The surface that this nanobody covered was a largely helical face of a DUF1311 domain-containing protein from Alphaproteobacteria. Aspartates lay under CDR1 and CDR2, while CDR3 ran along an arginine-rich stretch, with hydrophobic side chains scattered among the charges. All structures and binding outcomes here were predicted by computer, not measured.

Target sequence: MTRYLTLALACTLLGSVSVQGADCGEPPMAQPNVPEGSVANADQIRDARDAVLAYSQSVDKYLTCMDQRASKLMPYLTKDQQARWDEDLTAVHERRRDLQIKMNEAIRSYRRSRQS

Starting nanobody: EVQLVESGGGVVQPGGSLRLSCAASGFPVVNHVMYWYRQAAGIERELIASIKGIRKKKYVDSVKGRFTISRDNSENTMYLQMNSLRAEDTGLYYCASDNLELGPDVRDLLYWGQGTLVTVSS

Here is the predicted structure of the unmutated complex.
């Protein structure tokens, strides 16, 4: 009993390390905050823009990796698993898109407030 | 730096088939939502198909079952297979992609290709 539990844990850890080594990591979930442009200062806008750019780049890396894995994995997935895969990747696209729209609105609003 | 180039348009008889291509540069197509639009003479551009992620595809009702959107990420190219073509499918066909640029002057939500002409006539 105890030996099997210890061996199973070690095998799980080794298997997890192998899978993580070939894995694409976690989808980018933590989105940067975007300030209200009309009340933000220049440093807040610059910091937000840099953070959104970094987030967008992490999305690009994740999606490219997931595309490379898809050619190997999709034939072995059920239809429900394939649908979940597609839904998850769609959500990543949409979060990045919504964030880009929000950031550009903040930049425009900031510029307007400086011009008045 | 972002460029979308359509090809494959031409003249075809009703009931025929065409395959349009959209070659993308400046970004990997897998990282964008990609679209096909068409524009008949005298009317606004109409969204007819889109592809998100690996296989999430949508179509307008008028082309469902006749048109198939797809992409080849290794060639960085999107396709539109058009079957059972009708006279009302005549128009200028554009590919489009999400505009992901950041900046105050970025107002267009999409990048656009130049278009490829499809004529369905006897």
């Amino acid at each position: 009993m105890t030996r099997y539990l210890t061996l199973a844990l070690a095998c799980t850890l080794l298997g997890s390390v192998s899978v993580q080594g070939a894995d694409c990591g976690e989808p980018p979930m933590a989105q940067p905050n975007v300030p209200e442009g009309s009340v933000a200062n220049a440093d807040q806008i610059r910091d937000a823009r840099d953070a959104v750019l970094a987030y967008s780049q992490s999305v690009d890396k994740y999606l490219t990796c997931m595309d490379q894995r898809a050619s190997k994995l999709m034939p072995y997935l059920t239809k429900d698993q394939q649908a979940r895969w597609d839904e998850d990747l769609t959500a990543v696209h949409e979060r990045r898109r919504d964030l880009q729209i929000k950031m550009n609105e903040a930049i425009r609003s900031y510029r307007r407030s400086r011009q008045s | 730096e972002v460029q979308l180039v359509e090809s494959g348009g031409g003249v075809v008889q009703p009931g025929g088939s065409l395959r349009l291509s959209c070659a993308a540069s400046g970004f990997p197509v897998v990282n964008h939502v990609m679209y096909w639009y068409r524009q008949a003479a005298g009317i606004e551009r109409e969204l007819i198909a889109s592809i998100k992620g690996i296989r999430k595809k949508k179509y307008v009702d008028s082309v469902k079952g006749r048109f198939t959107i797809s992409r080849d990420n290794s060639e960085n190219t999107m396709y539109l297979q058009m079957n059972s073509l009708r006279a009302e499918d005549t128009g200028l066909y554009y590919c489009a992609s999400d505009n992901l640029e950041l900046g105050p002057d970025v107002r267009d939500l999409l990048y656009w290709g130049q278009g490829t002409l499809v004529t369905v006539s006897s």

Numbering is sequential along each chain and follows no antibody scheme. Each trial mutated the incumbent, the best design so far, and was judged against it.

In trial 1, the CDR1 mutation V30N gave a poorer predicted binder. V30 had rested against the target's D67, and the variant could not be placed reliably. A small nonpolar side chain may have suited this spot better than an amide.

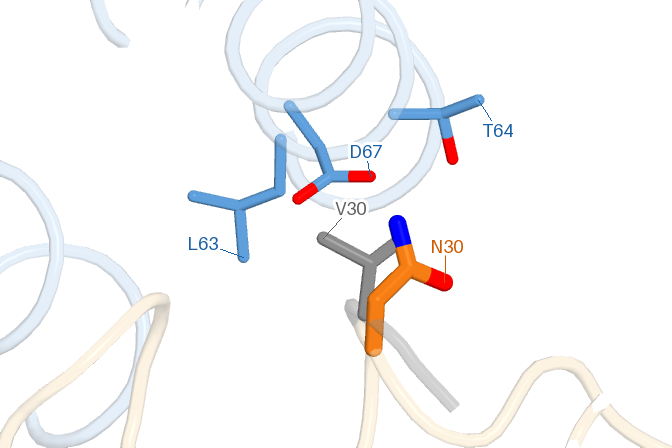
V30N beside target L63, T64 and D67, with the old side chain gray, the new one orange and target residues blue. Dashes in these pictures mark polar contacts in a single prediction; some don't hold up in repeat predictions, and the text doesn't count them.

Trial 2, L100A in CDR3, was disfavored by the calculation. The leucine had lain against target R96 and R97, whose long side chains offer nonpolar surface beneath their charged tips. Alanine was probably too short to cover it, although no dependable pose emerged to confirm this.

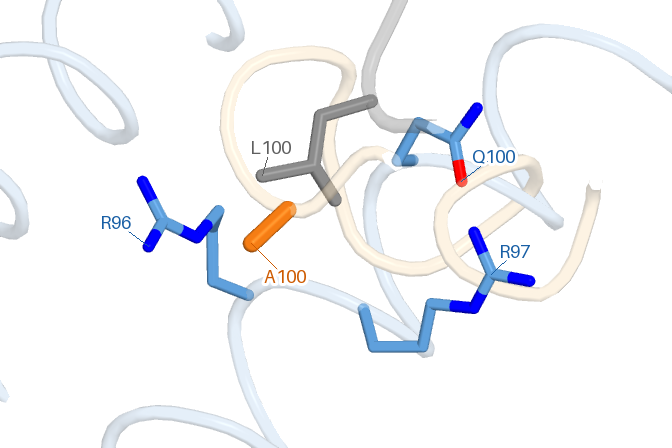
L100A laid onto the earlier pose, with target R96, R97 and Q100.

In trial 3, N31T was predicted to bind far better and became the incumbent. Like asparagine, threonine touched target D60 and made a backbone hydrogen bond with R96. Elsewhere, the binder's framework R71 gained a salt bridge to target D67, and its R55 stopped packing against D86. The unchanged local contacts did not explain the gain, but a β-branched side chain may have steadied CDR1.

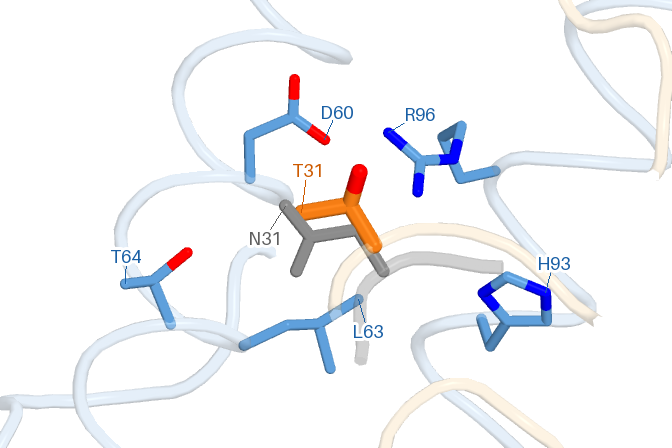
N31T among target D60, L63, T64, H93 and R96.

Trial 4, G103V, was computed to be strongly unfavorable. G103 had formed a backbone hydrogen bond with target N104, and the variant had no trustworthy pose. Glycine permits close approaches and backbone angles that valine resists, and CDR3 may have needed either.

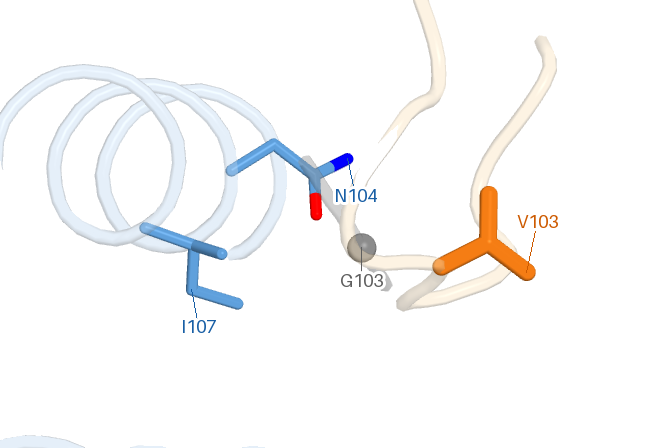
G103V near target N104 and I107.

Trial 5 paired K52H with G53R in CDR2 and gave a much poorer predicted binder. K52 had touched target T90 and formed a salt bridge with E94, whereas G53 had no steady partner. With the new complex uncertain, the loss of the lysine could not be separated from the added bulk of arginine.

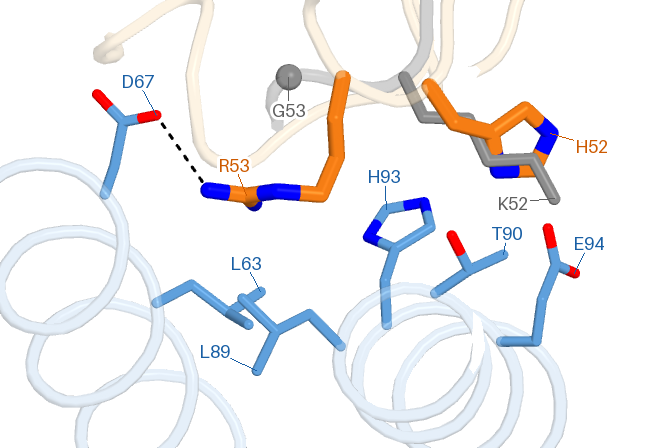
K52H and G53R with target L63, D67, L89, T90, H93 and E94.

In trial 6, V106L with L109I was strongly disfavored by the calculation. The original residues had made backbone hydrogen bonds with target R108 and R97, respectively, and no reliable placement survived. Both mutations preserved hydrophobicity but moved a branch point, so either might have disturbed the loop's shape.

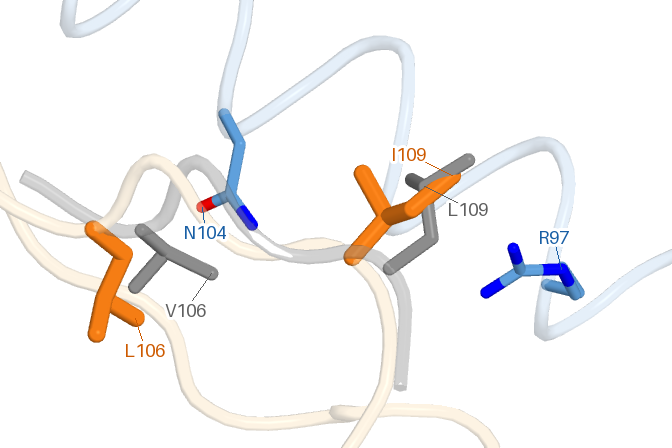
V106L and L109I near target R97 and N104.

Trial 7 combined L100K and P104Y, and the variant was predicted to bind worse. K100 formed a salt bridge with target D60 but lost leucine's contact with R97 and brought a positive charge close to R96. Y104 lay against target R108 and R111, where proline had touched I107 and R111, and the binder's D105 lost its salt bridge to R111. New CDR2 contacts evidently did not compensate, and neither mutation could be blamed alone.

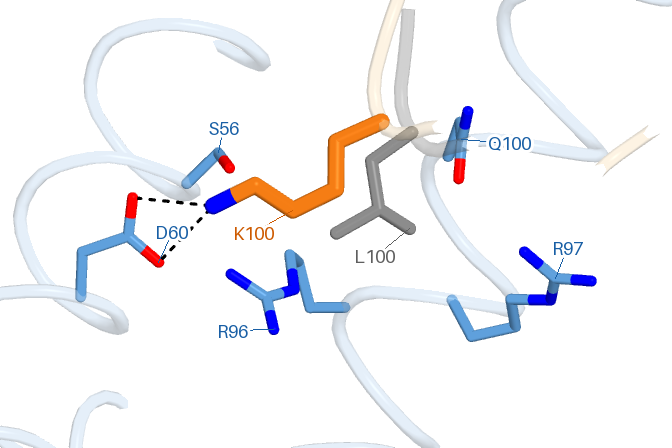
L100K with target S56, D60, R96, R97 and Q100.

In trial 8, R55F left predicted binding about the same and was not kept. Arginine had touched target M74 and paired with D86. Phenylalanine lay against M74, L77, Q82 and D86, with a backbone hydrogen bond to D86, so broader packing may simply have offset the lost salt bridge.

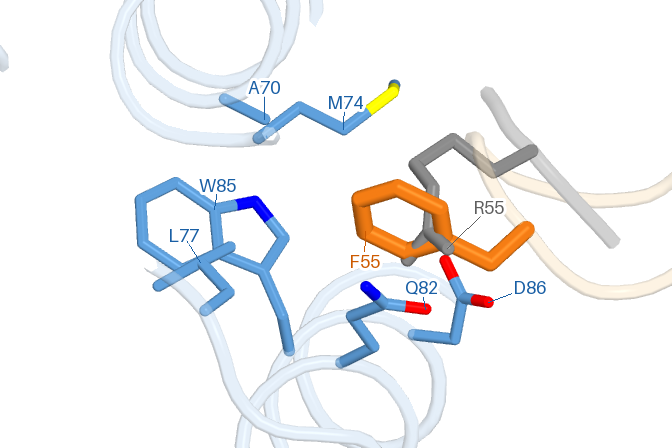
R55F among target A70, M74, L77, Q82, W85 and D86.

Trial 9, G53N, was strongly favored by the calculation and joined N31T in the incumbent. Where glycine had lacked a steady contact, asparagine only grazed target D67, L89 and T90. The binder's P28, T31 and H32, however, gained packing against target D60, T64 and H93, respectively, while its K52 and R71 lost their salt bridges and N73 its hydrogen bond. The benefit may therefore have come from a reseating of the loops.

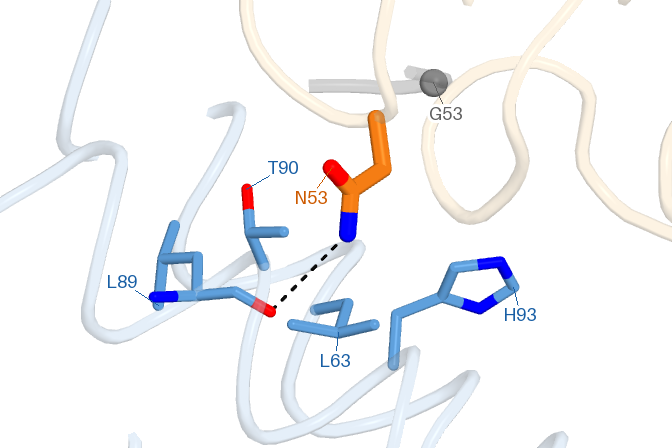
G53N near target L63, L89, T90 and H93.

Trial 10 tested R55F on this new incumbent, and the calculation was essentially indifferent. R55 now only brushed target M74, whereas the ring reached A70, M74, L77, Q82 and W85. Neighboring CDR2 residues gained contacts while CDR1 lost some, perhaps an even exchange. The incumbent kept its arginine.

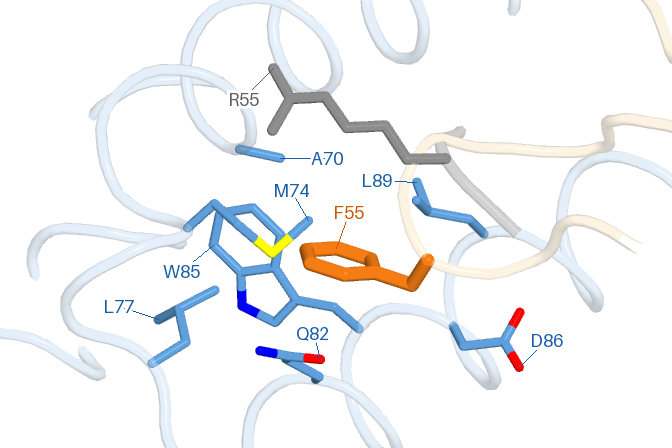
R55F with target A70, M74, L77, Q82, W85, D86 and L89, the old binder laid onto the new pose.

In trial 11, R55Q with P104Y was predicted to bind far worse. Glutamine gave up arginine's faint contact with target M74 and found no steady replacement. Tyrosine again exchanged target I107 for R108 while retaining R111. This cast suspicion on replacing the proline, although P104Y had not been isolated.

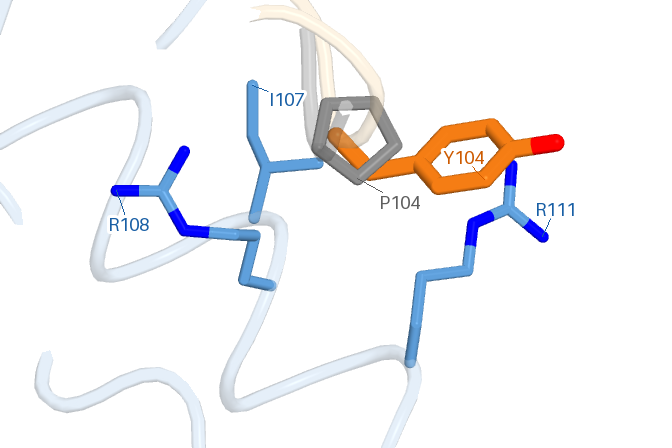
P104Y beside target I107, R108 and R111.

Trial 12 combined R55F with K56G and gave a better predicted binder, so both were carried forward. F55 again covered target A70, M74, L77, Q82 and W85, while G56, like the lysine before it, only skimmed D86. The binder's V30, V33 and N73 gained contacts, and P28 and T31 lost some. Because R55F alone had been neutral, the glycine appeared to matter, perhaps by letting the backbone relax around the ring. Whether it would have helped without F55 was untested.

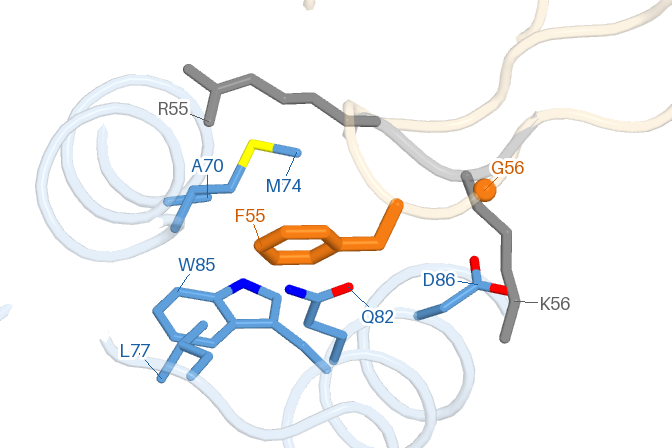
R55F and K56G with target A70, M74, L77, Q82, W85 and D86, the old binder laid onto the new pose.

In trial 13, V30F with P104Q was computed to be highly unfavorable. F30 touched target T64 and D67 just as valine had, but Q104 lost proline's packing against I107 and R111 and scarcely reached N104. In CDR2, N53 and F55 also lost contact with target L89 and L77. The clearer local loss was at position 104, though the larger residue at 30 may have contributed.

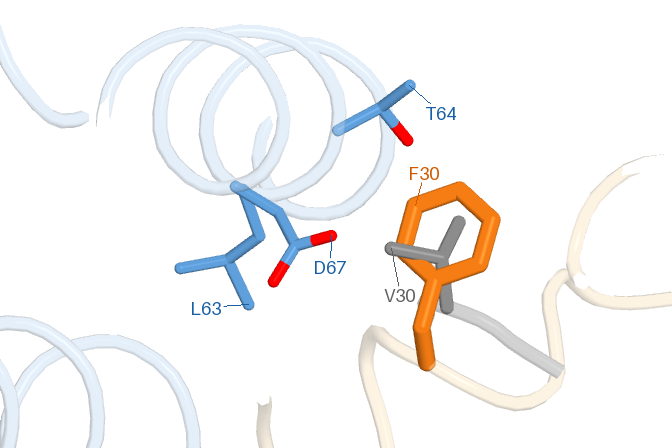
V30F beside target L63, T64 and D67.

Trial 14, T31I, made little difference to predicted binding, and threonine stayed. Isoleucine preserved both the contact with target D60 and the backbone hydrogen bond with R96. This suggested that the β-branched shape shared by the two residues mattered more than threonine's hydroxyl.

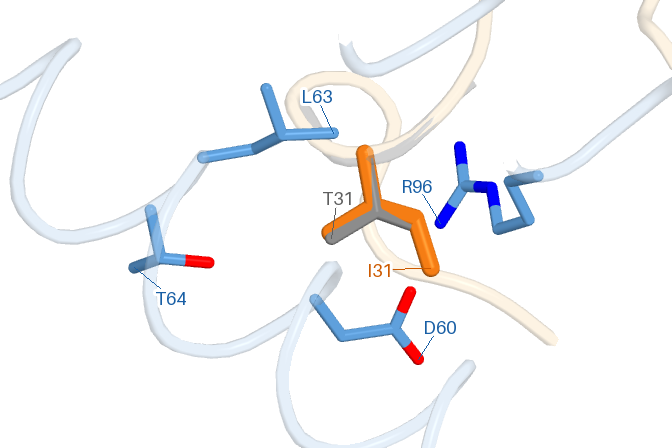
T31I among target D60, L63, T64 and R96.

In trial 15, P104E produced a poorer predicted binder. Glutamate made a backbone hydrogen bond with target N104 but abandoned I107 and R111, and formed no salt bridge with the nearby arginines. This single mutation supported a role for proline, plausibly through both its nonpolar ring and its restraint of the backbone.

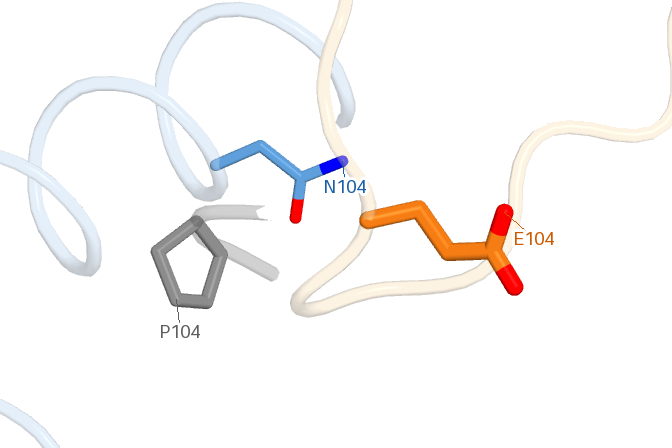
P104E near target N104, the old binder laid onto the new pose.

Trial 16, L102D, was disfavored by the calculation. Leucine had nestled among target R49, V52, L53, Q100 and M103. Aspartate instead made a salt bridge with R49 and a hydrogen bond with Q100, while the binder's N99 lost its backbone hydrogen bonds. The new polar contacts apparently could not repay the lost packing and the cost of stripping water from a carboxylate.

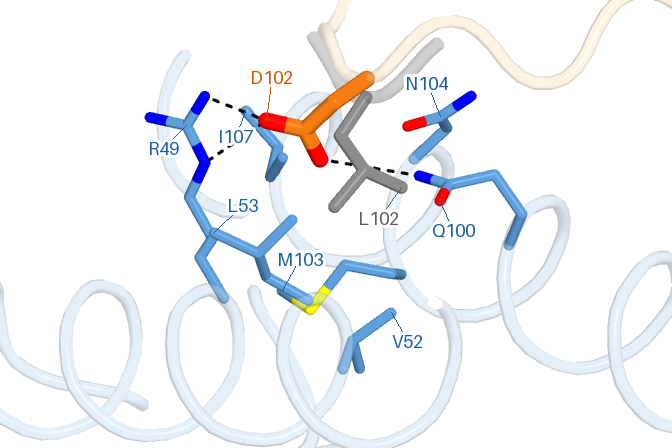
L102D among target R49, V52, L53, Q100, M103, N104 and I107.

In trial 17, H32N with N53T was predicted to bind worse. Residue 32 remained in marginal contact with target H93 and R96, and T53 kept the hydrogen bond to D86 and packing against L89 that N53 had by then acquired. The binder's D98 lost its salt bridge and packing with target R97, but contacts at the mutated sites did not explain the result.

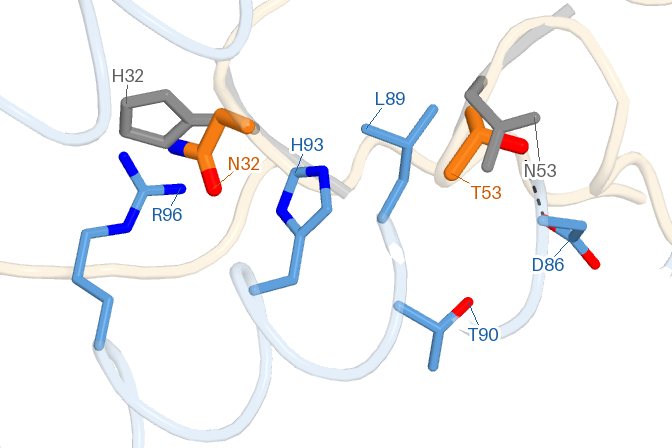
N53T and H32N with target D86, L89, T90, H93 and R96.

Trial 18, L102I, was computed to be roughly neutral, and leucine was retained. Isoleucine touched the same target residues, R49, V52, L53, Q100 and M103. Set beside L102D, this implied that the site depended on nonpolar bulk more than on exact branching.

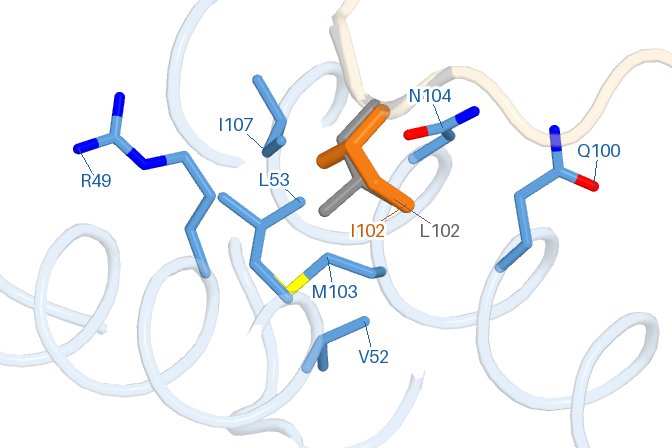
L102I among target R49, V52, L53, Q100, M103, N104 and I107.

In trial 19, T31N restored the starting residue and gave a poorer predicted binder. Asparagine kept threonine's contacts and added hydrogen bonds to target D60 and T64, while the binder's D98 lost packing against R97. Extra hydrogen bonds need not help when they merely replace bonds to water, and the result again fitted a preference for β-branching.

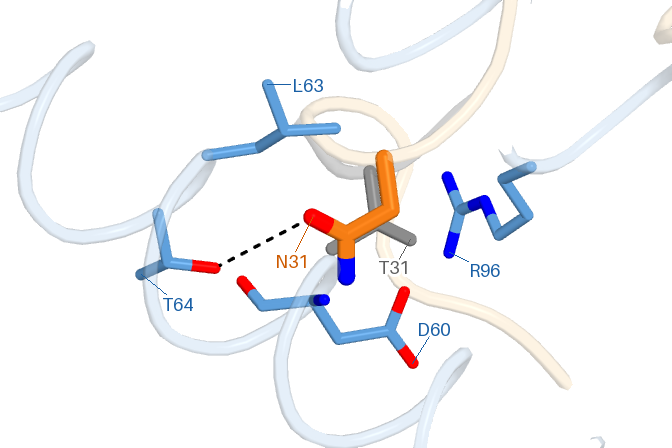
T31N among target D60, L63, T64 and R96.

The best design overall came from trial 12. It carried N31T, G53N, R55F and K56G, had a confidently modelled interface, and was predicted to bind far better than the start.

Final nanobody: EVQLVESGGGVVQPGGSLRLSCAASGFPVVTHVMYWYRQAAGIERELIASIKNIFGKKYVDSVKGRFTISRDNSENTMYLQMNSLRAEDTGLYYCASDNLELGPDVRDLLYWGQGTLVTVSS

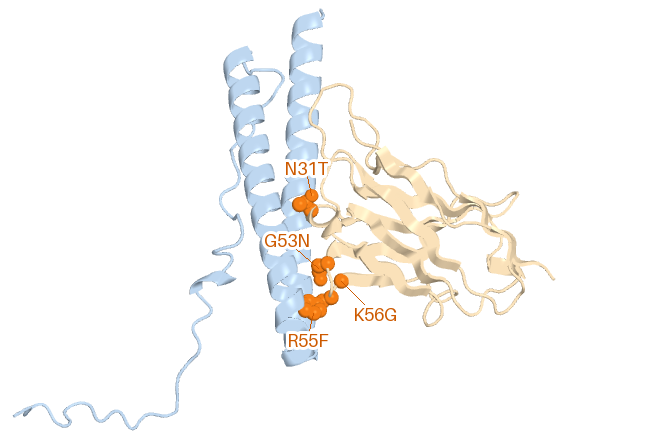
The final complex, with the target pale blue, the binder pale orange and side chains that differ from the start as orange spheres.

Against this target, the predictions favored a CDR3 that combined backbone hydrogen bonds with nonpolar packing: leucine at 100 against target R96, leucine or isoleucine at 102 against V52, L53 and M103, glycine at 103 beside N104, and proline at 104 against I107 and R111. In CDR1 they favored valine at 30 and a β-branched residue at 31, next to target D60. In CDR2 they favored asparagine at 53, near target D86 and L89, and phenylalanine at 55 on the patch around M74 and W85, though the ring came out ahead only alongside glycine at 56. The binder's H32, K52, V106 and L109 seemed best left alone, on the weaker evidence of paired mutations. The changes to avoid were shortening the binder's L100, enlarging G103, replacing P104, and trading nonpolar packing for a charged or amide side chain, even where the target offered a salt bridge in return.